# Reading the interface between a minibinder and a DUF4154 protein

The target is a DUF4154 domain-containing protein from Flexibacter flexilis DSM 6793: MKKHLQIIFTIILFSFNSYAQNSDHKFHSVFIMNFIKYIQWPNVNSDFVIGVLGNADIVEELERSVANKNVSGQKIIVKTFDKVSDIDNCQVLYIPQGKSKLLADVITKVSGKNTLIITEKSGLADKGSGINFVLKDGRWKFELNKDATEKAGLKVSSDLLRLAILI

The starting design is a minibinder of 82 residues: SRFERFRKEAMEKADKMGLSEKGKKILDEILEEFKERYEKVENLVQAFELADEMEKEMKKYPAIKPDFIADLINLMMYMLEQ

Predicted starting complex, target first:
Amino acid sequence: MKKHLQIIFTIILFSFNSYAQNSDHKFHSVFIMNFIKYIQWPNVNSDFVIGVLGNADIVEELERSVANKNVSGQKIIVKTFDKVSDIDNCQVLYIPQGKSKLLADVITKVSGKNTLIITEKSGLADKGSGINFVLKDGRWKFELNKDATEKAGLKVSSDLLRLAILI
Amino acid sequence: SRFERFRKEAMEKADKMGLSEKGKKILDEILEEFKERYEKVENLVQAFELADEMEKEMKKYPAIKPDFIADLINLMMYMLEQ
Repeated sequence: MKKHLQIIFTIILFSFNSYAQNSDHKFHSVFIMNFIKYIQWPNVNSDFVIGVLGNADIVEELERSVANKNVSGQKIIVKTFDKVSDIDNCQVLYIPQGKSKLLADVITKVSGKNTLIITEKSGLADKGSGINFVLKDGRWKFELNKDATEKAGLKVSSDLLRLAILI
Repeated sequence: SRFERFRKEAMEKADKMGLSEKGKKILDEILEEFKERYEKVENLVQAFELADEMEKEMKKYPAIKPDFIADLINLMMYMLEQ
């Protein structure tokens, strides 16, 4: 009886989280496209890959956002990775909130590559995510870890630095 | 116009979120105050500056609830990038 009550309560909470995440994914896809405009990657000689760790819901919004768009003449594509070990060449790697505990493993996996890590859970910019979405008084804003972006070999425009909460 | 699309969505959201008729009238006046700047937004910096100023103006009026203000600003940022 106690376990069944916990399952029902968890299902209700998960449903509310899913509803909130749907509207959040529209925001996050739009902002990711702007981050790509305001950050310079070195040597983009093939498809520009936006990687997503496991979350299929944002993939649909991202695919819509990248349609007919290019970076330095290269097509922008969206690719999902089920696990950290599956992560392959990508210029952006989005870690959905439910995968936030994998940040350290992702940092190790993409070390030495030109990968911008994007997260959406409090405290992850301090832990080495390049950009982290945050709510401030209900508004979406973003934190930017300048050291993390520099270690990834990325050049962040002064305009984007000015808009960010710098970490 | 893109402003008129945003204004339509804003007023629909105000209805759904239960703003009073007074609150909706005040909201509509504020939106009209910012119409020209909305139409002139060309980049992310201008979008953020507009959002900050509109939020500040709406917060002066208790009839415009804080959770509505936040939701509207998030909608505006999305629509400006469309």

The site on the target has a helical part, which presents F27, V30, F31, N34, Y38, D159 and L163. Beside it, the loop residues D137 and G138 lead into a strand running from R139 to F142. The binder meets this surface with its helices 3 and 4.

Every structure and outcome here comes from computation, and no affinity has been measured. Each mutant carries one substitution and is compared with the parent sequence, meaning the best design up to that point.

## Around the target's G138 and R139

The binder is first changed by N74V. Its N74, on helix 4, hydrogen bonds to the backbone of target G138 and W140 and rests against R139. What follows is a large drop in predicted binding. Valine touches target S23 and F27 instead. Elsewhere, binder K13 gains a hydrogen bond to target Y19, and binder E49 a salt bridge to target R162. These gains apparently cannot replace the bonds to the target's backbone, which a valine side chain cannot make.

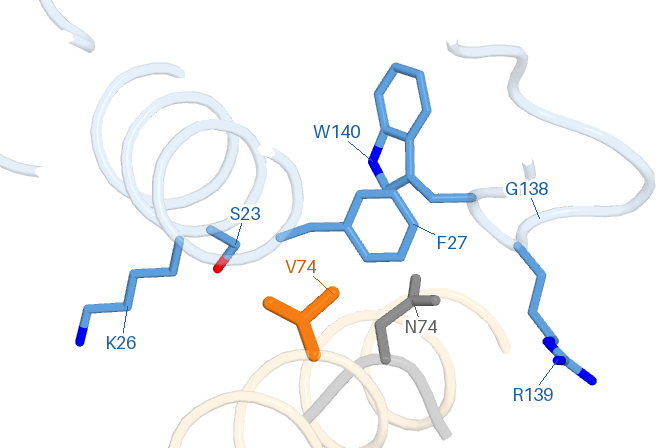
N74V with target S23, K26, F27, G138, R139 and W140, showing the old side chain in gray, the new one in orange and the target's residues in blue. Dashes in these pictures mark polar contacts in a single prediction; some don't hold up in repeat predictions, and the text doesn't count them.

A51L enlarges a helix 3 alanine that only grazes target R139. Modelled target engagement is greatly reduced relative to the parent sequence. The leucine does pack against R139, so the contacts alone do not explain the loss. One possibility is that it crowds an arginine that also forms salt bridges with binder D52 and E55.

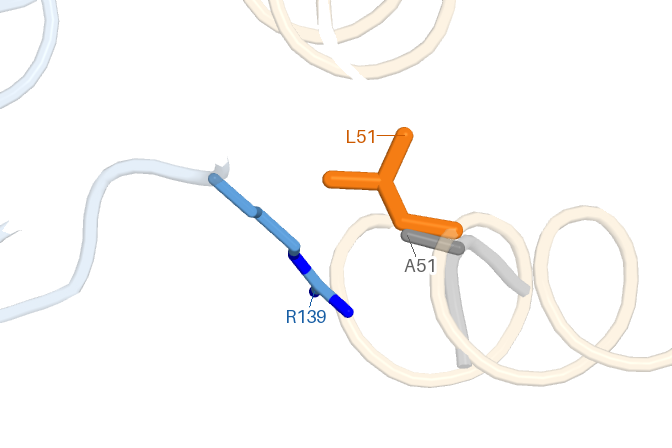
A51L beside target R139.

N74L returns to the asparagine that bonds to the backbone of target G138 and W140. For binding to this target, the substitution is predicted to be strongly unfavorable. The mutant cannot be placed on the target with confidence, so its contacts are unknown. Leucine is close to asparagine in size, which suggests that, as with valine, the trouble is the missing amide.

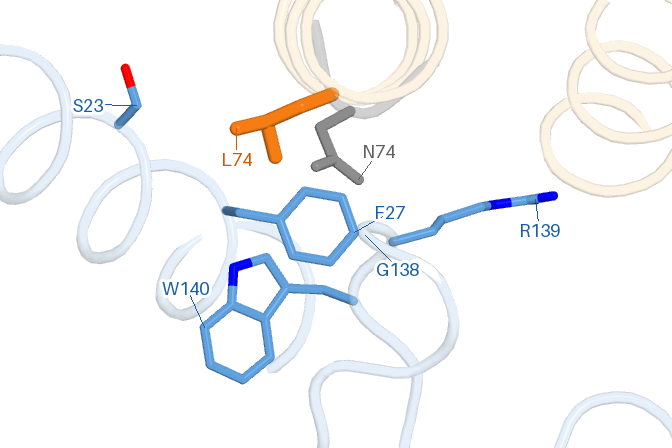
N74L with target S23, F27, G138, R139 and W140.

A70V adds two methyl groups to a helix 4 alanine lying against target G138. If it goes ahead, the parent sequence is expected to be by far the better binder. No reliable bound arrangement emerges. Because glycine has no side chain, the binder here faces the target's backbone directly, and there is probably too little room for a branched residue.

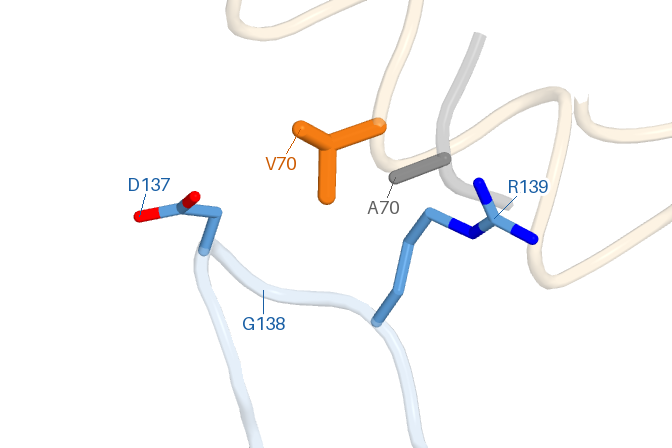
A70V with target D137, G138 and R139.

D52E lengthens the helix 3 aspartate that forms a salt bridge with target R139. Following this substitution, the binder is predicted to bind much less tightly. The glutamate keeps the negative charge but loses the salt bridge and hardly meets R139. The pairing seems to depend on where the carboxylate sits, and an extra methylene may be enough to misplace it.

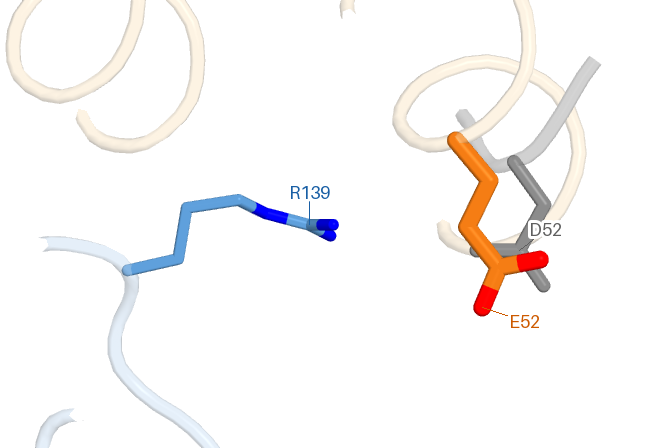
D52E beside target R139.

I73Q puts a polar amide in place of a helix 4 isoleucine that leans on target R139. The mutant falls far short of the parent sequence in computed binding. Glutamine still lies against R139, so the contacts offer no clear cause. Arginine has a hydrocarbon stem beneath its charged tip, and isoleucine may simply cover that stem better.

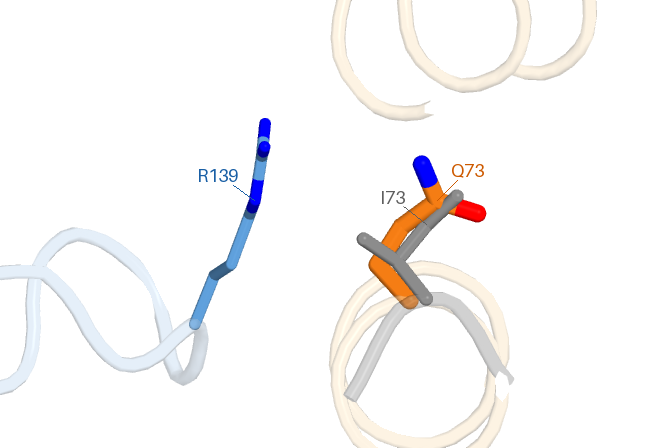
I73Q beside target R139.

The binder is next changed by A51W, which places the largest side chain where alanine just brushes target R139. The predicted consequence is severely impaired binding. Tryptophan itself makes little contact with R139, and the binder shifts on the target. Binder I73 leaves R139, and binder N74 loses its hydrogen bonds to G138 and W140. Taken with A51L, this suggests that position 51 has little tolerance for bulk.

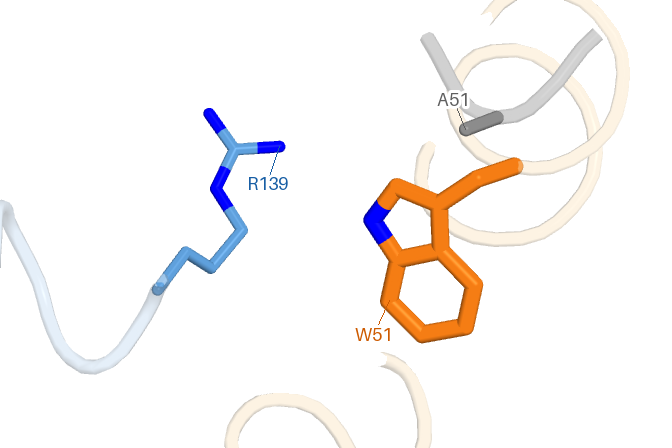
A51W beside target R139.

## The target's helical face and the neighboring strand

L44M alters a helix 3 leucine that nestles against target F31, N34, Y38 and L163 and has a backbone hydrogen bond with Y38. Computed target engagement is comparable to that of the parent sequence, which is retained. Methionine keeps the packing with N34, Y38 and L163, but not the F31 contact or the hydrogen bond. Another hydrophobic side chain of similar size appears to be adequate here.

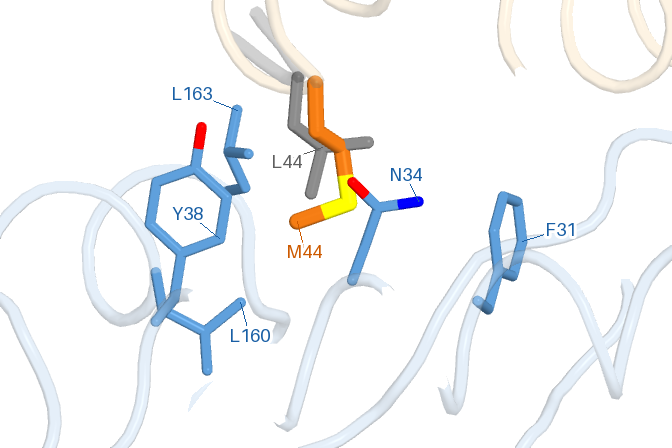
L44M with target F31, N34, Y38, L160 and L163.

D52G removes the aspartate side chain that pairs with target R139. The prediction for binding is highly unfavorable, and the mutant has no trustworthy placement on the target. Glycine cannot form the salt bridge and may also loosen helix 3. Since glutamate loses the same pairing, the simplest reading is that this position needs both the charge and the length of aspartate.

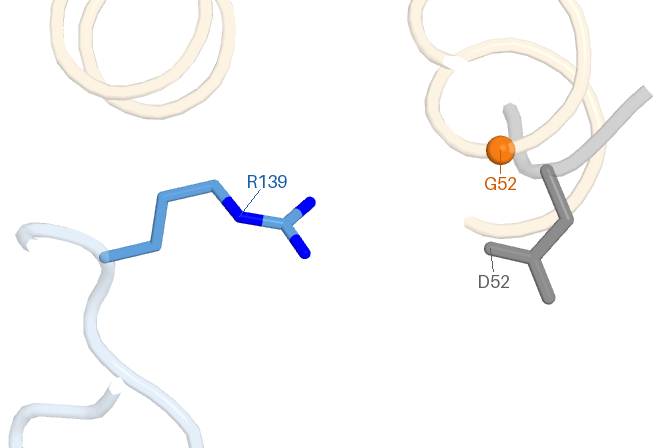
D52G beside target R139.

F48T puts a small polar residue in place of a helix 3 phenylalanine that contacts target F31, F142 and L163. With this substitution made, the parent sequence is expected to remain the better binder. Threonine reaches only L163. Losing contact with both target aromatic rings is the likely cost.

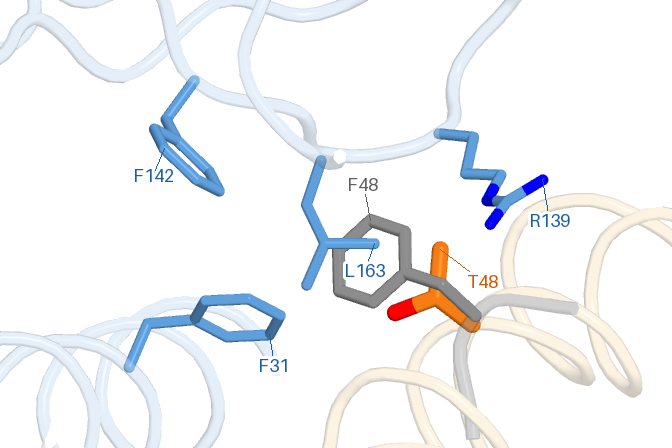
F48T with target F31, R139, F142 and L163.

F48W exchanges the same phenylalanine, set among target F31, F142 and L163, for a larger aromatic residue. The binder is now predicted to bind more tightly, and this mutant becomes the parent sequence. Tryptophan keeps those partners and also reaches target K141. Its broader ring system probably fills the space between the target's helices and strand more completely.

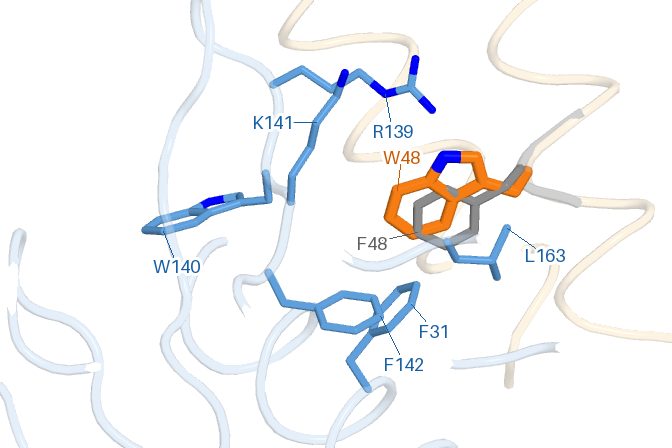
F48W with target F31, R139, W140, K141, F142 and L163.

V45H, made with W48 in place, replaces a helix 3 valine that touches target D159. In predicted binding, the mutant underperforms the parent sequence by a wide margin. Histidine contacts target L163 instead, and binder N74 no longer rests against target R139. The larger, more polar ring may fit poorly enough to disturb helix 4's contacts too.

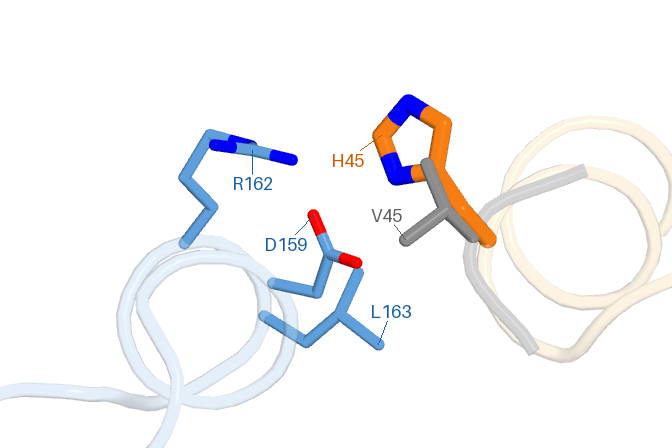
V45H with target D159, R162 and L163.

L44Q brings an amide to the position where leucine meets target F31, N34, Y38 and L163. What follows is a steep decline in modelled binding. Glutamine keeps only N34, and the binder moves. Binder V45 now touches target Y38, while binder E55 and K59 form salt bridges with target K141 and D137, respectively. Binder N74, however, loses its packing against R139 and W140 and its hydrogen bond to W140. Since the similarly sized methionine is tolerated, polarity at position 44 is the likely problem.

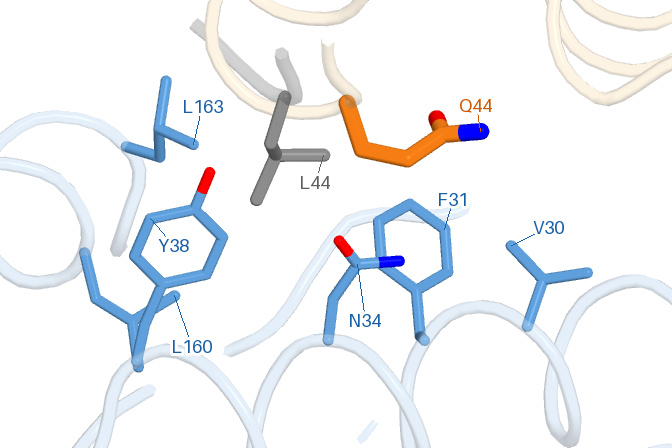
L44Q with target V30, F31, N34, Y38, L160 and L163.

W48Y substitutes tyrosine for the tryptophan spanning target F31, K141, F142 and L163. Predicted engagement is sharply reduced relative to the parent sequence. Tyrosine holds on to F31 and L163 but loses both strand residues. Being aromatic is apparently not enough: the smaller ring covers less surface, and its hydroxyl may be awkward to accommodate.

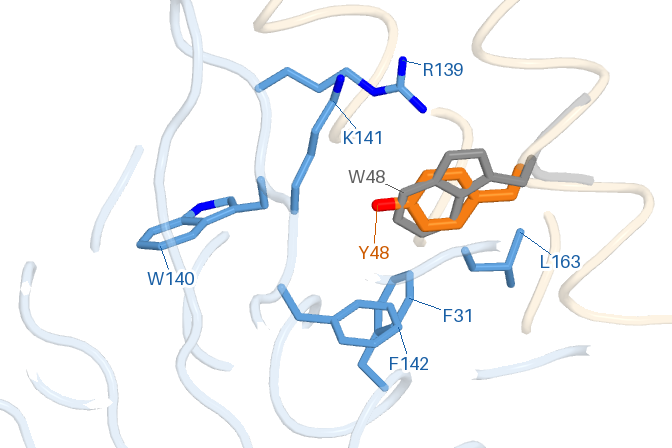
W48Y with target F31, R139, W140, K141, F142 and L163.

## The target's loop at D137 and G138

A70G removes the methyl group with which binder A70 touches target G138. With this substitution, the parent sequence is expected to be outperformed as a binder, and the glycine is kept. G70 only skims target D137, G138 and R139. Elsewhere, binder K59 gains a salt bridge to target D137, and binder M77 gains contact with target F27. Glycine usually costs a helix some stability, but here it may let the binder settle closer to the loop, a reading that also fits A70V.

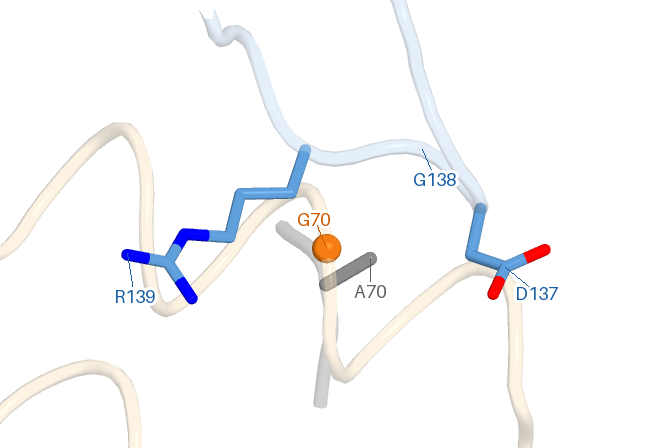
A70G with target D137, G138 and R139.

## The interface as a whole

The best design carries F48W and A70G, and its predicted binding is far better than that of the starting design: SRFERFRKEAMEKADKMGLSEKGKKILDEILEEFKERYEKVENLVQAWELADEMEKEMKKYPAIKPDFIGDLINLMMYMLEQ

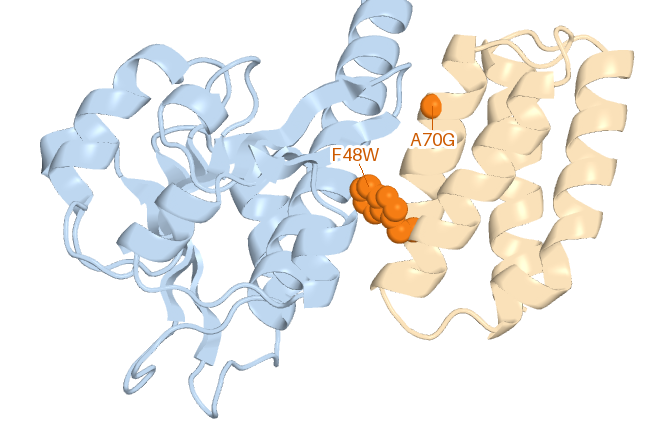
The final complex, with the target in pale blue, the binder in pale orange and the substitutions F48W and A70G as orange spheres.

In this confidently modelled interface, the predictions favor hydrophobic side chains against the target's helical face. Binder position 48 does best with tryptophan, which bridges target F31 and L163 to K141 and F142. Position 44 accepts leucine or methionine, and position 45 prefers valine to histidine. Binder M77, Y78 and E81 together cover target K26, F27, V30 and F31, though no mutant tests them.

At the target's loop and strand, the predictions favor precise polar contacts with small residues nearby. Binder N74 bonds to the backbone of G138 and W140, D52 pairs with R139, and I73 lies against that arginine. Binder E55 and K59, also untested, add salt bridges to R139 and D137, respectively. Alanine suits position 51, and glycine suits position 70.

The predictions argue against bulk at 51 or 70, glutamine at 44 or 73, smaller side chains at 48, hydrophobic replacements for N74, and lengthening or removing the side chain of D52.